The surface that the binder covered, on a DUF4440 domain-containing protein from Chitinophagaceae, brought together helix, strand and loop, with nonpolar side chains lying among polar and acidic ones. The binder was a helical miniprotein of 89 residues that faced this patch mainly with its fourth and fifth helices. Every structure and outcome described here came from computation, and no affinity was measured.

Target sequence: MKNWILLLLICFAVPAFAQNSNEQQILTMLDAQVKEWNKGNIAGYMHGYWENDSLLFIGSNGPRYGYTTTLKRYQQAYPDKAHMGTLTSTITSMKQLSPEYYFIVGKWALKRSAGNVSGSYTLLLRKINDVWVIVCDHSS

Starting binder, the initial lead: SSSSPGETLAEVLEEVIAGMSPEQQEAVKSAVGPEIWRKLESQTNAEVREFLRRRASYTMELYKSGAISEEQLIRALKGTVEEAVERNQ

Structure prediction before any mutation:
């Protein structure tokens, strides 16, 4: 008989949103991305994204397609820890659109010796092979 | 990442799951099944190996963190393996 409740696994960003197993998985995935970024591991951060040529990332320079293209852009824009800084992410809205799709709105901030930057994001998540991944990211 | 010539997709998967209990490793191999496993043993495409390594390793981390159950882990590994075999065409 278990003496502990596994539900004590923590949803740090927005506890009120983590009301089911899908939301818990999504929040844990997004938290894992933040942890990988803060280790300086852009490749690990990218594991939350759909590894497909149809991945959509929209930044200040407009839409770009593909996992490999997005990874390259991150590596070029953030060549070292001075530019990567310390990432924080705050989810402000989490809406299930269907059994296989979620829409998320949040804010990001980088505390950097190269100068602080911040903005907002929207994410479209899809459940692929029982794992939630980002299929569209619009960050500004 | 550079990859070893001759490394098979089966060897990649075996490396990823090596930290699981023997019972769990057998459950993964059983879920994949003999037909797909045979394909894994014969396929060596470097890009597909790295795809499999990345996705399977990430799925394992979700399991270790408690984000997914063992049942979900096994289904996700099976689906990822099937996708890897499909990409090798």
């Amino acid at each position: 008989m278990k003496n502990w409740i596994l539900l004590l696994l923590i949803c740090f960003a927005v506890p009120a949103f983590a009301q089911n197993s899908n939301e818990q998985q999504i929040l844990t995935m997004l938290d894992a991305q933040v942890k990988e970024w803060n280790k300086g591991n852009i490749a690990g951060y990218m594991h939350g994204y759909w590894e497909n040529d149809s991945l959509l990332f929209i930044g200040s320079n407009g839409p770009r397609y593909g996992y490999t293209t997005t990874l390259k852009r991150y590596q070029q824009a953030y060549p070292d820890k001075a530019h990567m800084g310390t990432l924080t992410s705050t989810i402000t809205s989490m809406k299930q659109l269907s059994p296989e799709y979620y829409f998320i709105v949040g804010k990001w901030a980088l505390k950097r010796s190269a100068g602080n930057v911040s903005g907002s994001y929207t994410l479209l998540l899809r459940k692929i092979n029982d794992v939630w991944v980002i299929v569209c990211d619009h960050s500004s | 990442s550079s990859s070893s010539p001759g490394e098979t997709l089966a060897e990649v998967l075996e490396e990823v799951i090596a930290g699981m209990s023997p019972e769990q490793q057998e459950a993964v191999k059983s879920a994949v099944g003999p037909e797909i496993w045979r394909k894994l043993e014969s396929q060596t495409n470097a890009e597909v190996r790295e795809f499999l390594r990345r996705r399977a390793s990430y799925t394992m981390e979700l399991y270790k963190s408690g984000a997914i159950s063992e049942e979900q882990l096994i289904r996700a590994l099976k689906g990822t393996v099937e996708e890897a075999v499909e990409r090798n065409q």

The first mutant carried A76->P, at a fifth-helix alanine that grazed the target's N129, D130 and V131. The predicted takeaway was that binding deteriorated sharply. No reliable pose emerged. Proline lacks a backbone hydrogen-bond donor and may have distorted the helix beside this target loop.

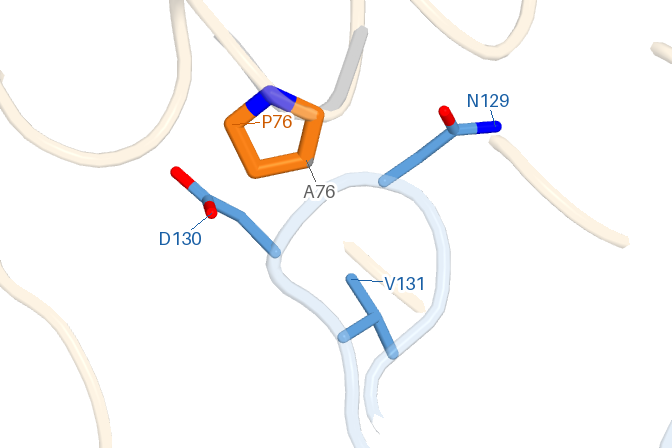
A76->P beside the target's N129, D130 and V131, with the old side chain gray, the new one orange and target residues blue. The close-ups each come from a single predicted structure, whose polar contacts are dashed; the text follows the consensus of the predictions, so the two can differ.

L62->N replaced a fourth-helix leucine that rested against the target's V131. Next to the current lead, this mutant was predicted to bind far worse, and it could not be placed with confidence. A polar amide was probably a poor substitute for leucine against a nonpolar valine.

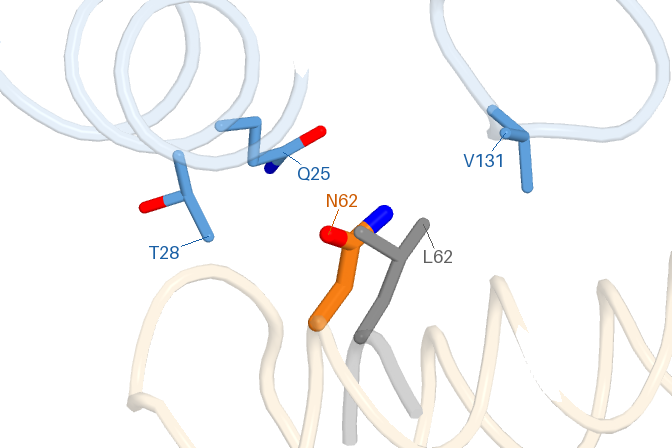
L62->N with the target's Q25, T28 and V131.

Y58->F removed the hydroxyl from a fourth-helix tyrosine lying against the target's H47. The computed outcome was strongly negative for binding, with no trustworthy pose. Since the ring remained, the hydroxyl appeared to matter, although the starting contacts showed no hydrogen bond to explain why.

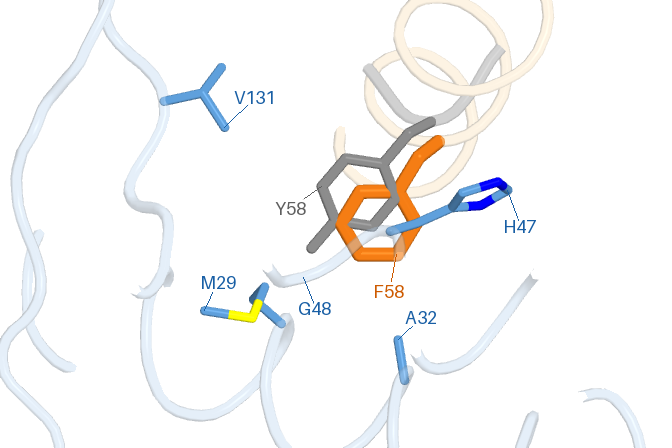
Y58->F with the target's M29, A32, H47, G48 and V131.

R54->K altered a fourth-helix arginine that lay against the target's E51 and formed a salt bridge with it. Introducing it gave much looser predicted binding and left the pose uncertain. Lysine kept the charge, so arginine's longer reach or its flat, multiply hydrogen-bonding guanidinium group may have been needed.

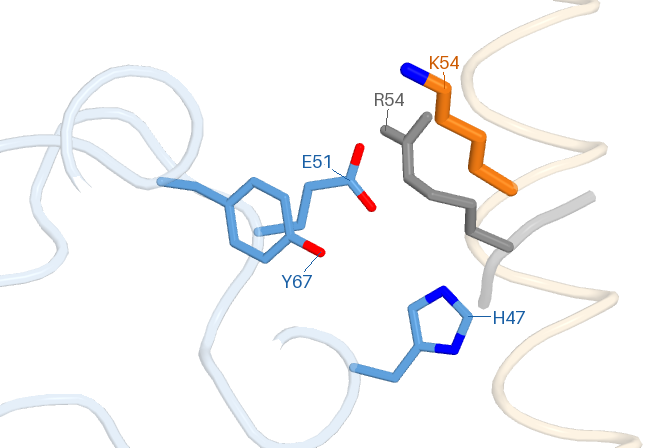
R54->K with the target's H47, E51 and Y67.

The neighboring edit, R55->L, replaced an arginine that hydrogen-bonded to the backbone of the target's H47 and leaned on E51. It severely impaired modelled binding, and no dependable arrangement was found. Leucine's side chain could neither donate that hydrogen bond nor complement the nearby acid, which plausibly accounted for the loss.

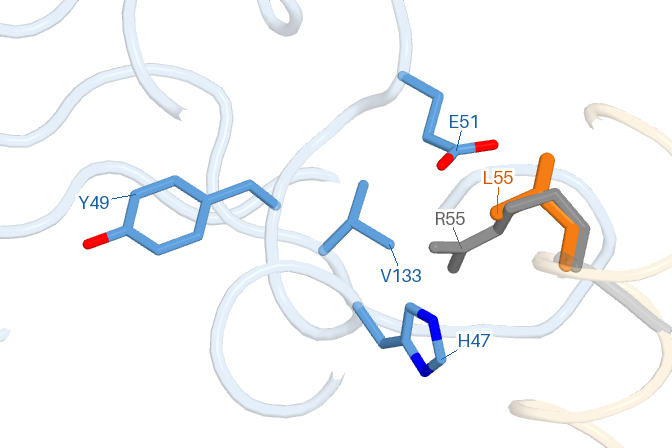
R55->L laid onto the earlier design's pose, with the target's H47, Y49, E51 and V133.

R87->K changed a fifth-helix arginine that donated a hydrogen bond to the backbone of the target's E51. With it, the binder was expected to bind far less tightly. The pose was unresolved, but the shorter lysine may have struggled to reach the same backbone oxygen.

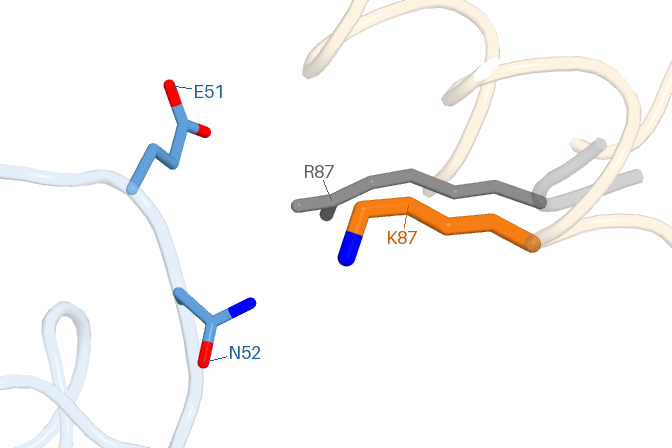
R87->K with the target's E51 and N52.

T80->S took a methyl group from a fifth-helix threonine that only brushed the target's N129. The upshot was a steep fall in predicted binding, without a credible pose. So light a contact did not explain so large an effect.

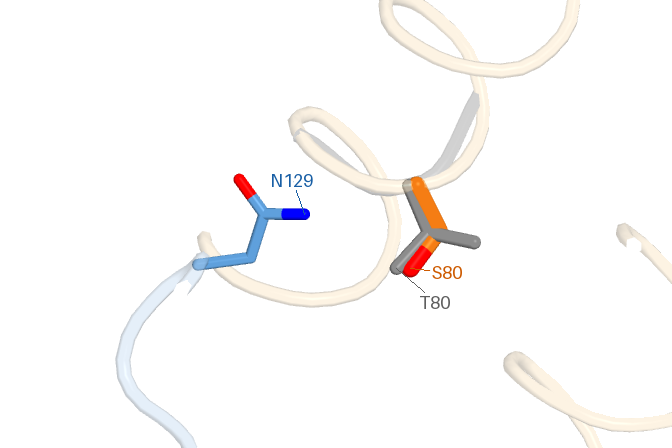
T80->S laid onto the earlier design's pose, with the target's N129.

S65->E lengthened a fourth-helix serine that made glancing contact with the target's T28. Compared with the current lead, the mutant was predicted to bind better, and the edit was carried forward. The glutamate also only grazed T28, so the contacts offered no clear reason. Its greater tendency to form helix may have helped.

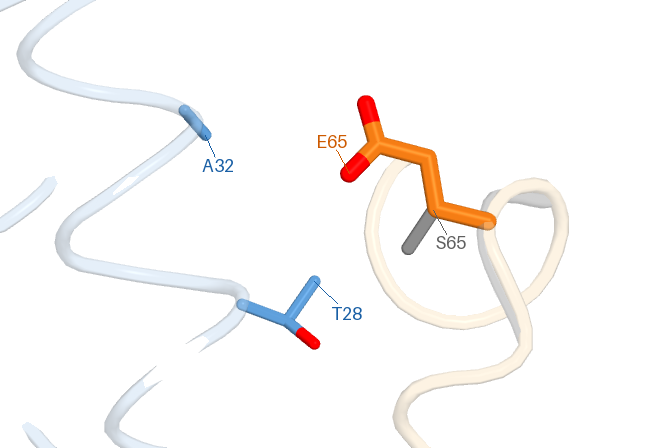
S65->E with the target's T28 and A32.

T80->S was then made in the binder carrying E65, where the threonine still just reached the target's N129. The computed result was heavily unfavorable for binding, again with no secure pose. The repetition suggested that the methyl group mattered, perhaps for the binder's own packing.

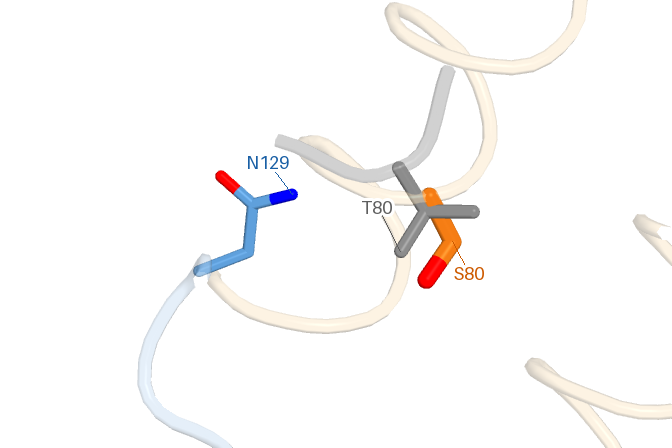
T80->S with the target's N129.

R54->M put an uncharged side chain in place of the arginine paired with the target's E51. Once it was introduced, predicted binding was looser. The pose shifted: methionine settled against the target's H47 and Y67, and the binder's Y58 met the target's M29, while the binder's R55 lost both its hydrogen bond to H47 and its packing against E51. Together with the lysine mutant, this suggested that arginine helped hold the helix in register in a way that neither charge nor length alone supplied.

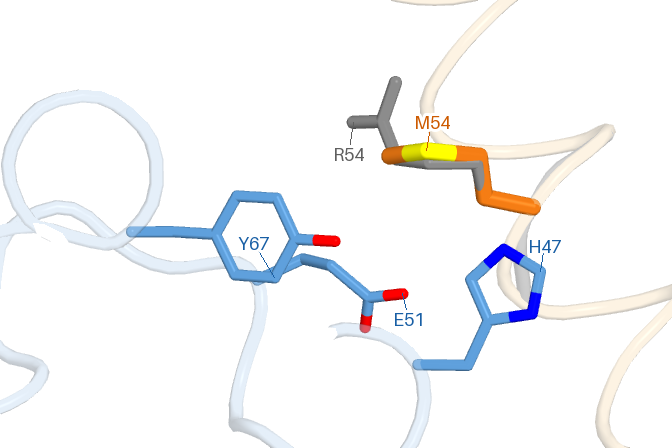
R54->M with the target's H47, E51 and Y67, the old binder laid onto the new pose.

A76->I placed a bulky, branched residue where alanine skimmed the target's N129, D130 and V131. The edit badly weakened modelled binding and yielded no convincing pose. There was probably too little room for isoleucine so close to the loop.

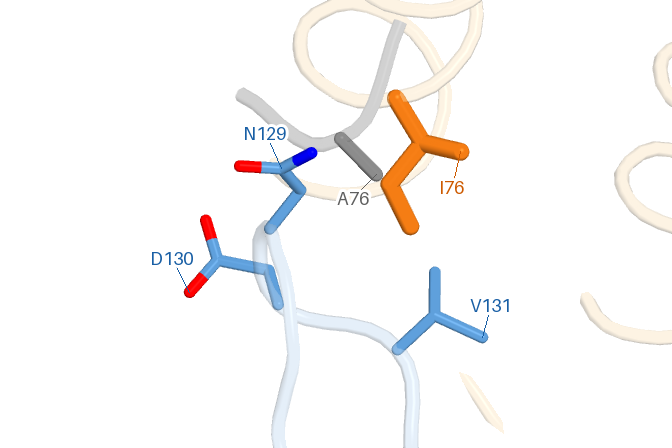
A76->I with the target's N129, D130 and V131.

E83->M exchanged a fifth-helix glutamate that was hydrogen-bonded to the target's N129. This binder was expected to hold the target much less tightly, and its placement remained doubtful. Methionine, though similar in length, is a weak acceptor and presumably could not replace the carboxylate's bond to the asparagine.

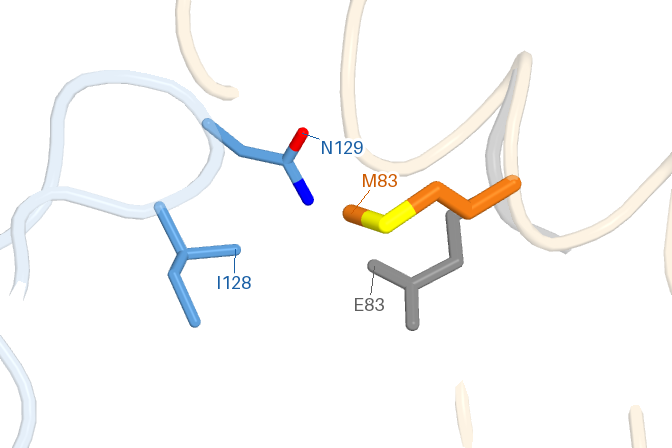
E83->M laid onto the earlier design's pose, with the target's I128 and N129.

E61->Y changed a fourth-helix glutamate that had no lasting contact with the target. The prediction was that binding improved, and this mutant became the current lead, with E65 retained. The tyrosine lay against the target's A32. A small, nonpolar alanine leaves space for a ring to settle over it, so the edit probably enlarged the buried surface.

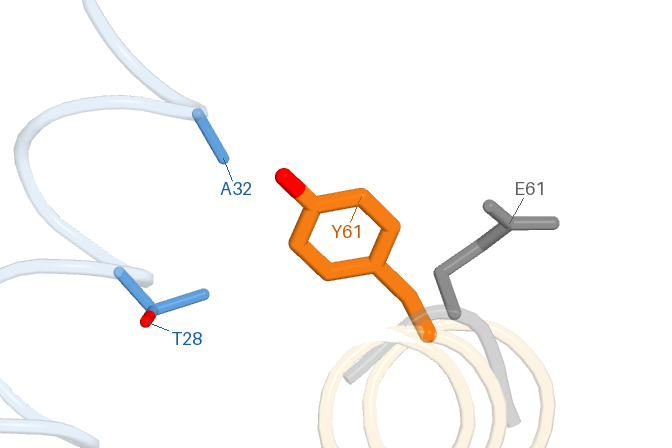
E61->Y with the target's T28 and A32.

I68->L rearranged a side chain in the loop between the binder's fourth and fifth helices, where isoleucine pressed against the target's Q25. Set beside the current lead, the mutant was predicted to bind better, and L68 joined Y61 and E65. Leucine touched the target's Q25 and D130 only lightly, so closer packing at this residue did not explain the gain. Moving the branch away from the backbone may have eased the loop's fit.

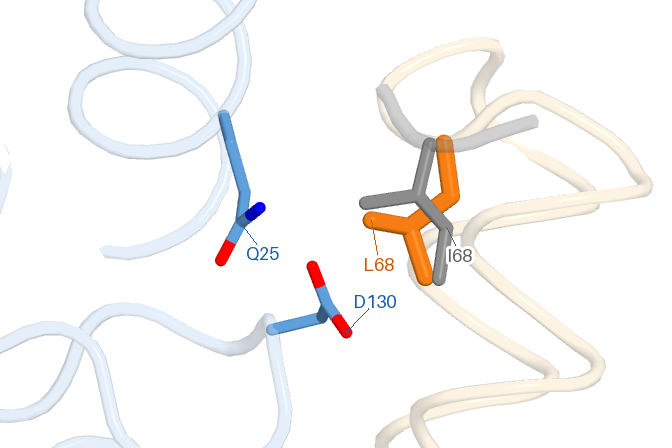
I68->L with the target's Q25 and D130.

Q43->A trimmed a binder loop residue that made no persistent contact with the target. The computed outcome was essentially flat for binding, and the edit was not kept. Alanine likewise stayed clear of the target, which probably explained the indifference.

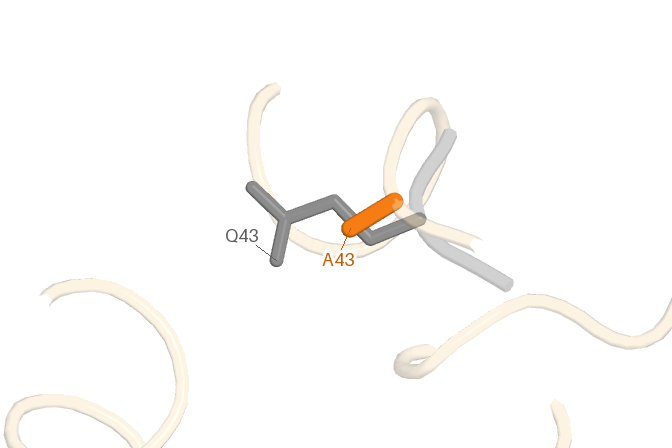
Q43->A, with no target residue close enough to be drawn.

A76->P was next made in the binder carrying Y61, E65 and L68, whose alanine still grazed the target's N129, D130 and V131. Introducing it led to far looser predicted binding. This time a pose was obtained, with proline pressed against the target's D130 and V131. The binder's Y58 gained contact with the target's M29, but its R55 lost a salt bridge that the current lead made with the target's E51. As with isoleucine, extra bulk here may have pushed the binder out of position.

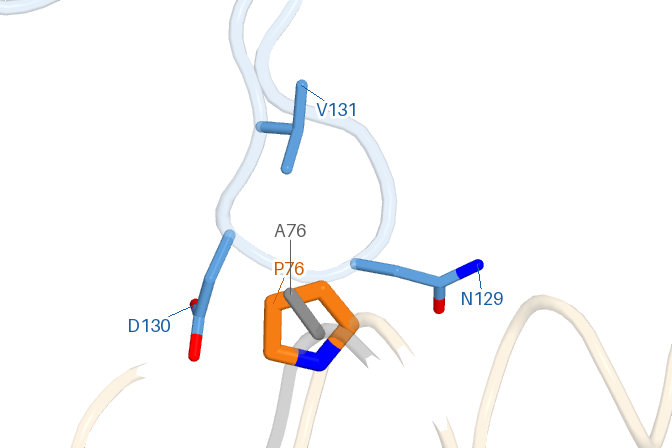
A76->P with the target's N129, D130 and V131.

S21->T added a methyl group to a binder loop serine with no regular target contact. It had no appreciable effect on modelled binding, and the current lead stood. Threonine made no steady contact either, as befitted a position away from the interface.

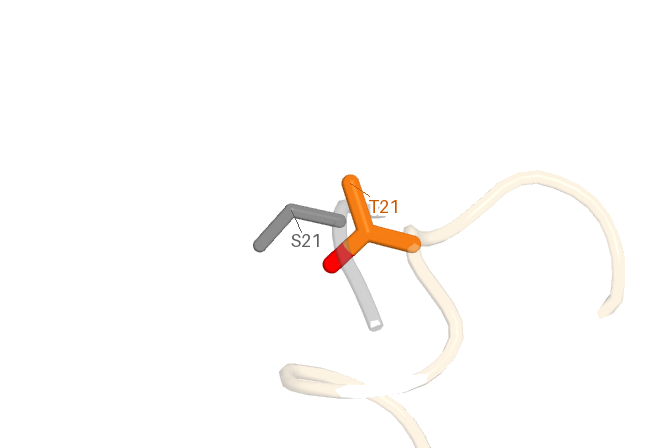
S21->T, with no target residue close enough to be drawn.

E83->R reversed the charge of the glutamate hydrogen-bonded to the target's N129. With this edit, the binder was expected to bind far less tightly. Arginine merely brushed the target's I128 and N129, and the hydrogen bond was gone. Like the methionine mutant, it pointed to a need for a good acceptor here.

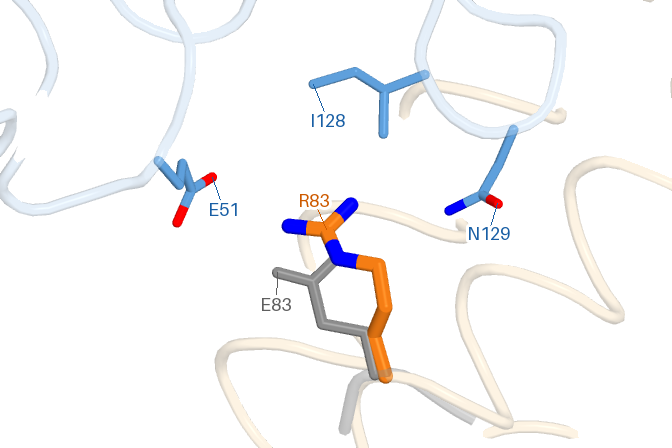
E83->R with the target's E51, I128 and N129.

The best design overall combined S65->E, E61->Y and I68->L. It was predicted to bind far better than the starting binder, and its interface was modelled with confidence.

Final binder: SSSSPGETLAEVLEEVIAGMSPEQQEAVKSAVGPEIWRKLESQTNAEVREFLRRRASYTMYLYKEGALSEEQLIRALKGTVEEAVERNQ

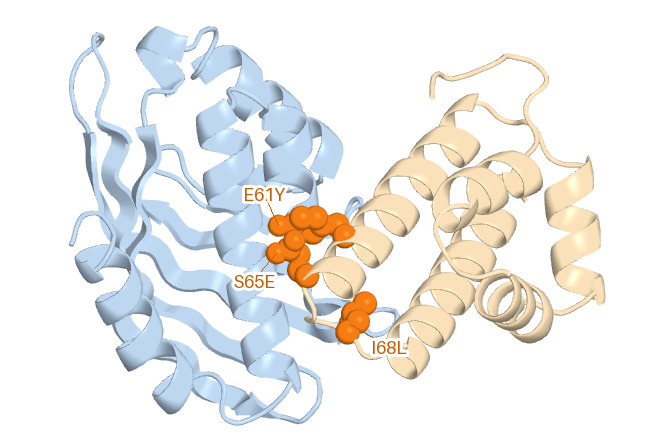
The whole final complex, with the target pale blue, the binder pale orange and side chains that differ from the start as orange spheres.

Taken together, the predictions favored three binder arginines around the target's E51: R54 for a salt bridge, R55 for another along with a hydrogen bond to the H47 backbone, and R87 for the E51 backbone. At the target's N129 they favored an acceptor, the binder's E83. The binder's F51 against the target's E51 and its R75 salt bridge to D130 persisted but were never tested.

For packing, the predictions favored tyrosine at binder position 58 against the target's H47 and V131, leucine at 62 against Q25 and V131, and tyrosine at 61 over A32. Glutamate at 65, which rested on the target's T28 in the final model, and leucine at 68 were preferred for less certain reasons. The edits to avoid were those that replaced an anchoring arginine, even with lysine, made position 62 polar, removed the acid at 83, put proline or bulk at 76, or stripped the hydroxyl from Y58 or the methyl from T80.